# A nanobody against a charged helix of the ribonuclease P protein

A helix that carries a small greasy patch among long, charged side chains poses an awkward chemical problem. A binder has to exclude water from the patch while giving the nearby charges either a partner or room to stay solvated. That was the surface presented here by the target, the protein component of ribonuclease P. All structures were modelled, so every effect on binding described here is a prediction and not a measurement.

Target sequence: MRVRSGKHFERAYRQGSRARAEQLLVVAMENGLGTTRLGLSVGKRIWKHAHRRNRVRRVFREAFRLTYQDLPEGVDLILIPASSQLEPDLEQVKRELVMLAHKAHQRLLQKQAESEDPA

Starting nanobody: QVKLQESGGGLVQPGESLTLSCAVSVRTSTMEMMGWYRQAPGKQREMVASILNSGFTVYLDSVKGRFTVSRDNTKNTVKLQMNSLKPEDTAIYYCNADREIRGRDYHYWGQGTQVTVSS

Here is the predicted structure of the unmutated complex.
Amino acid sequence: MRVRSGKHFERAYRQGSRARAEQLLVVAMENGLGTTRLGLSVGKRIWKHAHRRNRVRRVFREAFRLTYQDLPEGVDLILIPASSQLEPDLEQVKRELVMLAHKAHQRLLQKQAESEDPA
Amino acid sequence: QVKLQESGGGLVQPGESLTLSCAVSVRTSTMEMMGWYRQAPGKQREMVASILNSGFTVYLDSVKGRFTVSRDNTKNTVKLQMNSLKPEDTAIYYCNADREIRGRDYHYWGQGTQVTVSS
């Protein structure tokens, strides 16, 4: 499942919670759906060589597909390369995705609990 | 000033066990994620096991069922129990921890400890 709207990316960046590791940065936001959705932020402005850009996107999509059952439910996850020169390793991206998605989701839930705590 | 110091590495036979320990110079209750990476000769460093402050864990597929990561915030340690060791587990093992301070992520690394499983 993929996030396709630029307004969704902008909202997630502004309101979501983030976590970063060696190859991957993950932004998480609740989506109110029964599914978890993928967004990719691998743009031409930073990633000028199409074959490198497409390889990063392909590895990130494959990692999401292979780990879907281990991800937090009902979130939008925006995956961002940790550097503009990333040579992605599928197995490392898979592990980072699962850990970072849960870390970002934990931060998001904590932020929501703080805003809903009765004074 | 955060210092991570690994111990417990060594030379073992296939099928044997080792316990790696990492002493952290600050309260580990402030660390959102702690864990272990490894780097074998000629290979990229890879995440082996990670544990969130919540207790959630992620493992490299090839070590699932054999390795167990744990953290003890009263002793400020993170440990890796490594059972049924194989020659392909031979690597330098690095302790890792991270935390967020005022919206910024800080990552800390130990110097590494060698684990050698004779073939």

Residues are numbered sequentially along each chain, without an antibody numbering scheme. In the starting model, the nanobody's framework met the target helix around R95 and E96. CDR2 lay across the target's V98, M99 and H102 and reached Q106, while acidic residues from CDR1 and CDR3 faced its K103 and R107. All swaps were in the nanobody, and each mutant was built on the running best and compared with it.

## CDR2 along the middle of the helix

The first mutant combined L52I, F56L and V58R. The nanobody's L52 had rested on the target's M99, H102 and K103, its F56 on V98, M99 and H102, and its V58 on R95, V98 and M99. The mutant ranked lower, and the starting design stayed in place. No reliable binding pose emerged. An arginine at 58 would bring positive charge up against the hydrophobic patch and the target's R95, which made it a plausible culprit, but the three swaps could not be separated.

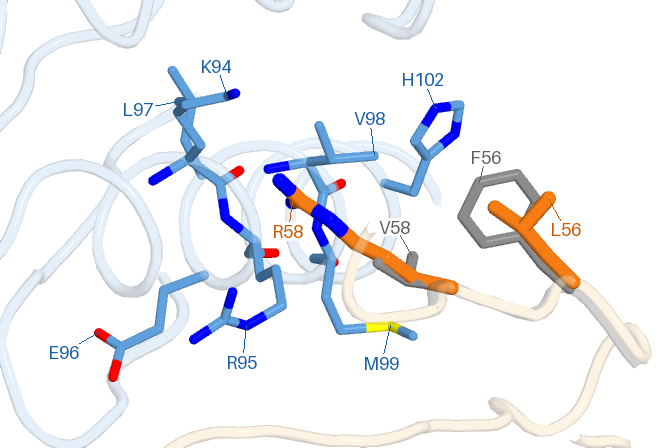
V58R and F56L laid onto the earlier design's pose near the target's R95, V98, M99 and H102, with old side chains in gray, new ones in orange and target residues in blue. Only one of the repeated predictions is pictured each time, with dashes for its possible hydrogen bonds; the text follows the consensus of the predictions, so the two can differ.

V58P changed only the valine that sat against the target's R95, V98 and M99. It was predicted to be strongly deleterious. The model could not place this nanobody with confidence. Proline lacks a backbone NH and fits poorly into a β-strand, so it may have distorted this stretch as well as removing the valine's fit to the patch.

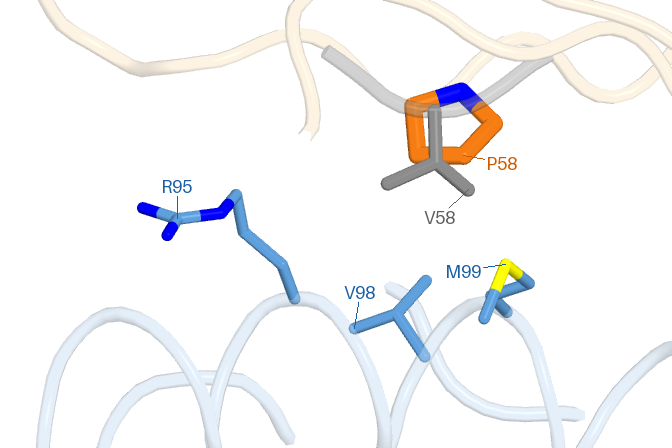
V58P beside the target's R95, V98 and M99.

S54T added a methyl group to a serine that had been hydrogen bonded to the target's Q106. The modelled interaction got stronger, and this mutant became the running best. The threonine packed against Q106 in place of the hydrogen bond. A little more nonpolar surface against the glutamine may have been worth more than an exposed hydrogen bond that water could equally supply.

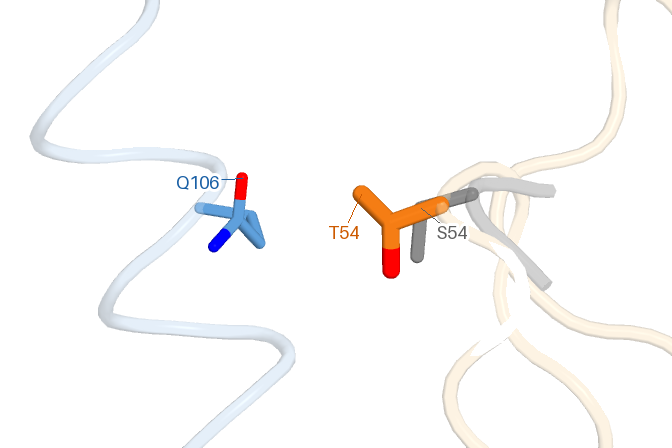
S54T next to the target's Q106.

## CDR3 at the target's K103

In CDR3, D98 formed a salt bridge with the target's K103, and D98Y replaced it with a large, neutral ring. This mutant ranked far lower and was dropped. It had no trustworthy pose to inspect. The simplest inference was that the lysine needed a countercharge here, although the bulk of the tyrosine could also have interfered.

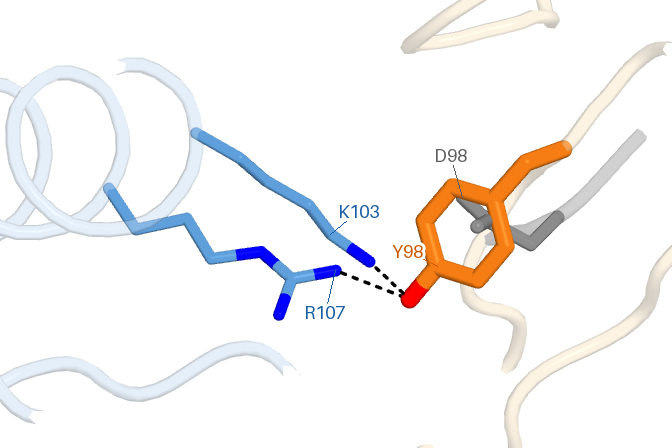
D98Y with the target's K103 and R107.

## CDR2 around H102 and R95

F56L then came up alone, on the background carrying T54, where the phenylalanine lay against the target's V98 and H102. The swap was predicted to be beneficial and was carried forward. Leucine stayed in contact with H102 but no longer packed against V98, so the contacts did not explain the gain. Perhaps a smaller hydrophobic group let the loop settle more comfortably. The result also shifted suspicion in the first mutant toward L52I and V58R.

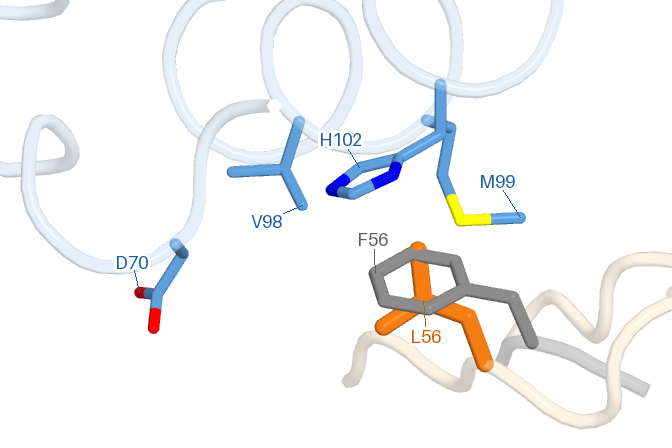
F56L among the target's V98, M99 and H102.

Y59N shortened a nanobody tyrosine that only grazed the target's R95. The result was expected to be a weaker binder and was not kept. Asparagine grazed R95 much as before, but the framework lost the salt bridge from R45 to the target's E22 and the backbone hydrogen bond from M47 to the target's R95. The tyrosine may therefore have acted indirectly, supporting the way the neighbouring framework was presented.

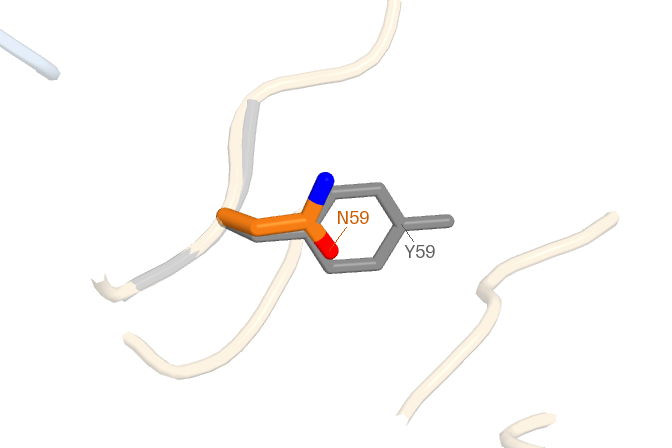
Y59N, with no target residue close enough to be drawn.

## CDR3 at the target's R107

D105S took the charge off a CDR3 aspartate that was paired with the target's R107. The modelled interaction weakened, leaving the running best unchanged. Serine made only marginal contact with the arginine. Being small and polar was evidently not enough, probably because a hydroxyl cannot offset positive charge as a carboxylate does.

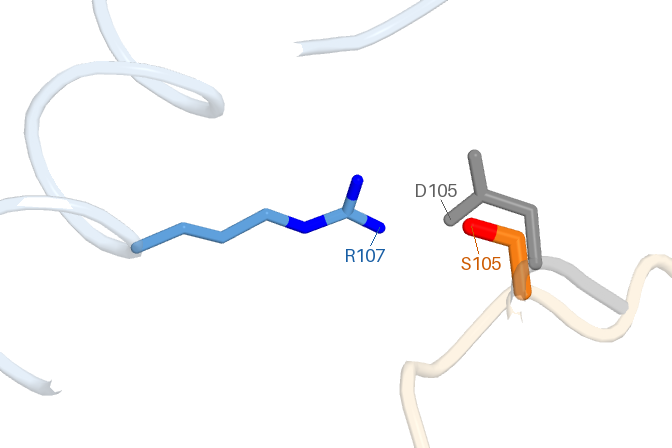
D105S opposite the target's R107.

## The base of CDR2 over M99

In the running best, the nanobody's S50 just brushed the target's M99. S50L put a larger hydrophobic side chain there and was predicted to be highly deleterious. No convincing complex was found. A light contact need not mean an empty pocket, and leucine may have been too large for the space between the methionine and the surrounding nanobody residues.

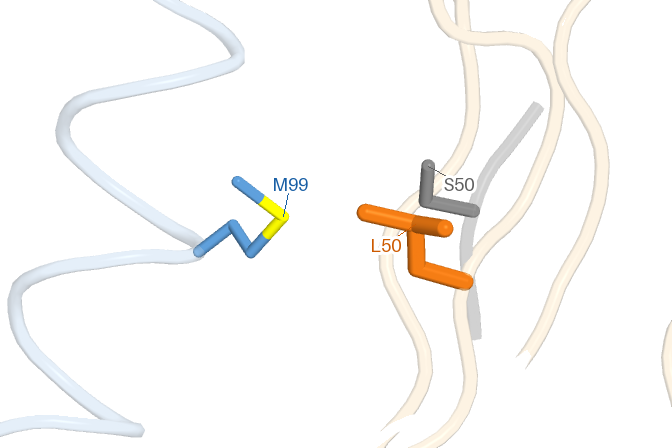
S50L facing the target's M99.

S50I replaced the same lightly touching serine with leucine's β-branched isomer. It ranked lower, though by less than leucine had, and serine stayed. Isoleucine did pack against the target's M99, but the nanobody's V58 lost its own contact with that residue, and M47 lost its backbone hydrogen bond to the target's R95. Both substitutions fitted the idea that extra bulk at 50 pushed its neighbours off the helix.

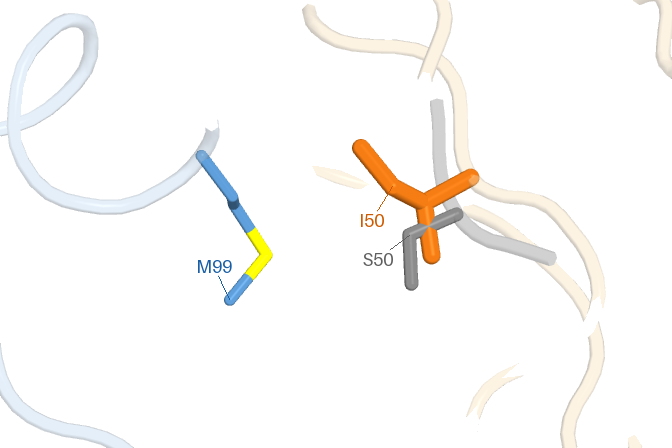
S50I facing the target's M99.

## The loops around K103, Q106 and R107

E32R, S50A and D98G were made together. In CDR1, E32 had lain against the target's K103 and formed a salt bridge with R107, while S50 skimmed M99 and D98 was paired with K103. The combination was expected to be a much weaker binder and was discarded. Its pose was too uncertain to interpret. Removing two acids and adding an arginine opposite a basic surface was a likely cause, but no individual swap could be blamed, and alanine at 50 remained an open question.

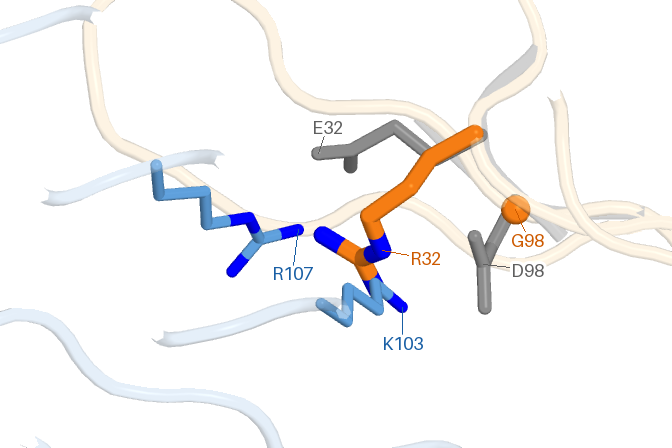
E32R and D98G laid onto the earlier design's pose beside the target's K103 and R107.

Another mutant combined E32Y, I51T and L52M. Beforehand, E32 had its contacts with the target's K103 and R107, I51 was at the fringe of M99, and L52 covered M99, H102 and K103. This one ranked higher, and all three swaps entered the running best. Y32 gave up the salt bridge and spread across the target's K103, Q106 and R107, while T51 and M52 touched the same residues as their predecessors. Elsewhere, the nanobody's M33 gained contact with K103, Y37 with E22, and M47 with E96. An aromatic face suits the long stems of lysine and arginine, so the tyrosine was an attractive explanation, though the gain belonged to the set.

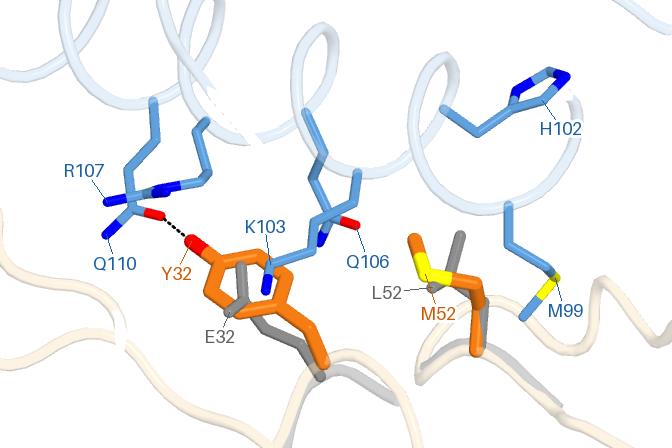
L52M and E32Y against the target's M99, H102, K103, Q106 and R107.

In this new model the nanobody's D105 was paired with the target's K103 instead of R107. D105L exchanged it for a hydrocarbon of similar size, and the modelled interaction became far weaker. The mutant, which was not kept, could not be docked with any certainty. Together with the serine result, this suggested that the position needed its negative charge, whichever basic residue it met.

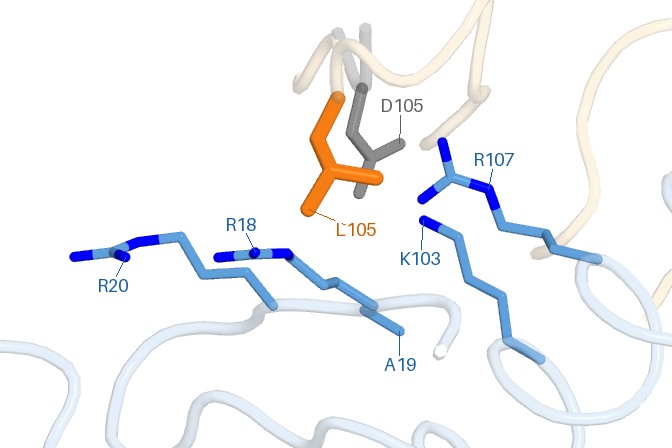
D105L laid onto the earlier design's pose near the target's R20, K103 and R107.

M52L restored the original leucine where methionine lay across the target's M99, H102 and K103. It was predicted to be neutral, so the running best kept M52. Leucine held on to H102 and K103 but not M99, and the nanobody's L56 lost a contact it had regained with the target's V98. Either hydrophobic side chain seemed adequate, which implied that the earlier gain owed more to E32Y, I51T or both.

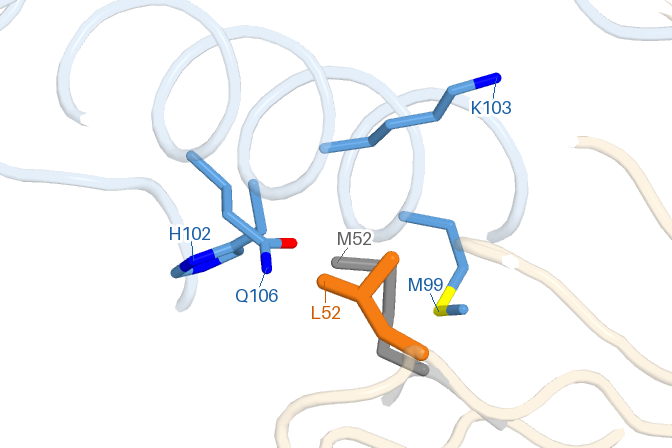
M52L with the target's M99, H102, K103 and Q106.

Y32D put an acid back in place of the ring that covered the target's K103, Q106 and R107. The mutant ranked lower, and tyrosine was retained. Aspartate touched K103 and formed a salt bridge with R107, but it no longer packed on Q106. The nanobody's G103 also lost its backbone hydrogen bond to R107, and L56 slipped off the target's V98. Broad coverage seemed to matter more here than another ion pair, perhaps because CDR3 already supplied negative charge.

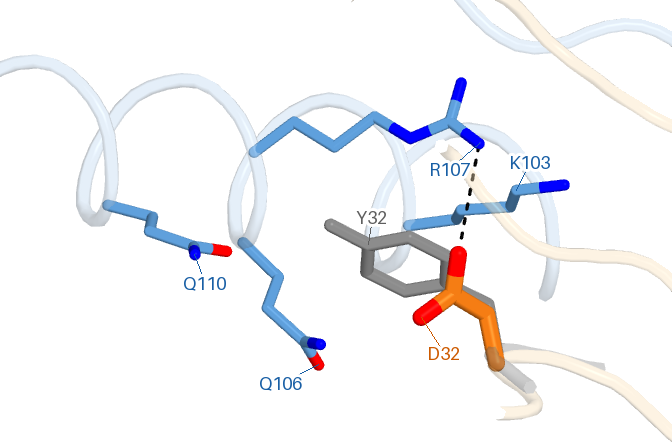
Y32D beside the target's K103, Q106 and R107.

Y32N, Y59W and G103R altered all three CDRs at once. Y32 had covered the target's K103, Q106 and R107, Y59 was at the edge of R95, and the nanobody's G103 bonded to R107 through its backbone. The trio was predicted to be severely deleterious and was set aside. N32 only skimmed the tyrosine's former partners, W59 remained peripheral, and R103 formed a salt bridge with the target's E114 instead of bonding to R107. The nanobody's L56, V58 and W109 lost their hold on the target's V98, R95 and E22, respectively. The new ion pair apparently could not offset this widespread loosening, which could not be assigned to any one swap.

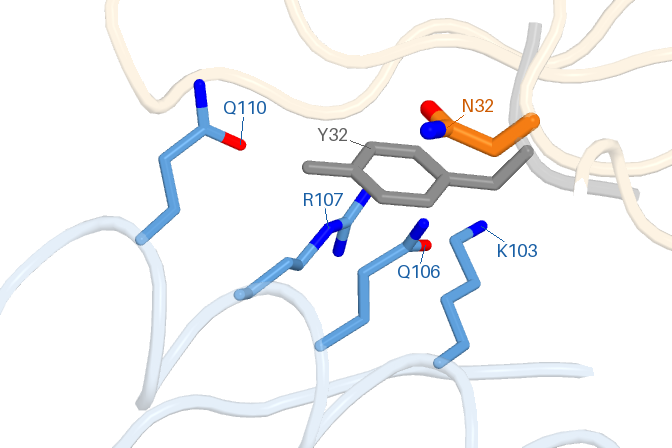
Y32N near the target's K103, Q106 and R107.

## The tip of CDR2 at Q106

N53H replaced a nanobody asparagine that was hydrogen bonded to the target's Q106. It was expected to be a weaker binder, so asparagine stayed. Histidine barely reached the glutamine, and its ring probably could not reproduce the amide's bonding geometry. Unlike threonine at 54, it offered no packing in exchange for the lost bond.

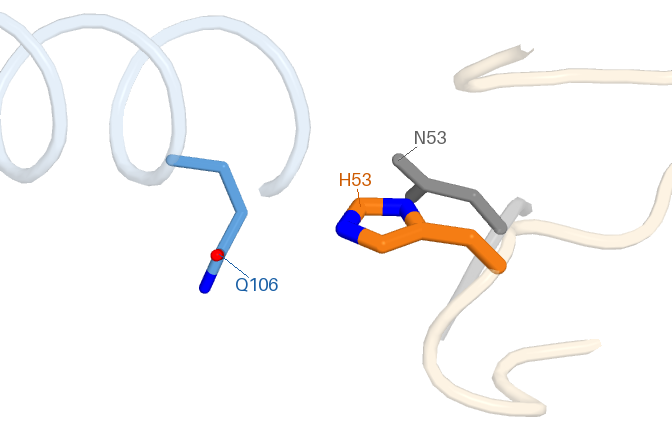
N53H next to the target's Q106.

## The complex and what this surface favors

The best design overall carried E32Y, I51T, L52M, S54T and F56L. It ranked far higher than the starting nanobody, and its interface was predicted with confidence.

Final nanobody: QVKLQESGGGLVQPGESLTLSCAVSVRTSTMYMMGWYRQAPGKQREMVASTMNTGLTVYLDSVKGRFTVSRDNTKNTVKLQMNSLKPEDTAIYYCNADREIRGRDYHYWGQGTQVTVSS

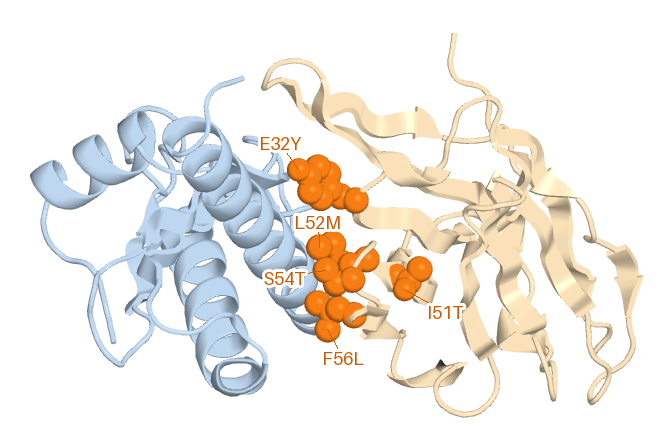
The whole final complex, with the target in pale blue, the nanobody in pale orange and the side chains that differ from the start as orange spheres.

Over the target's V98, M99 and H102, the predictions favored medium-sized hydrophobic side chains on the nanobody: methionine or leucine at 52, leucine at 56 and valine at 58, with a small serine at 50. Near the target's Q106 they favored asparagine at 53 and threonine at 54, although the threonine's contact did not persist in the final model. The framework held the target's R95 and E96 through M47, and its E22 through Y37, R45 and W109. Those residues were never swapped, but keeping Y59 appeared to help support them.

Around the target's K103 and R107, the preferred arrangement was a tyrosine at nanobody position 32 alongside an acidic CDR3, with D98 and D105 paired to the lysine, and the untested E100 and the backbone of G103 engaging the arginine. The predictions argued against removing either aspartate, enlarging position 50, putting proline at 58 or shrinking the ring at 32 to a short polar group. Adding arginine against this already basic helix also looked unfavorable, though that was only ever tried alongside other swaps.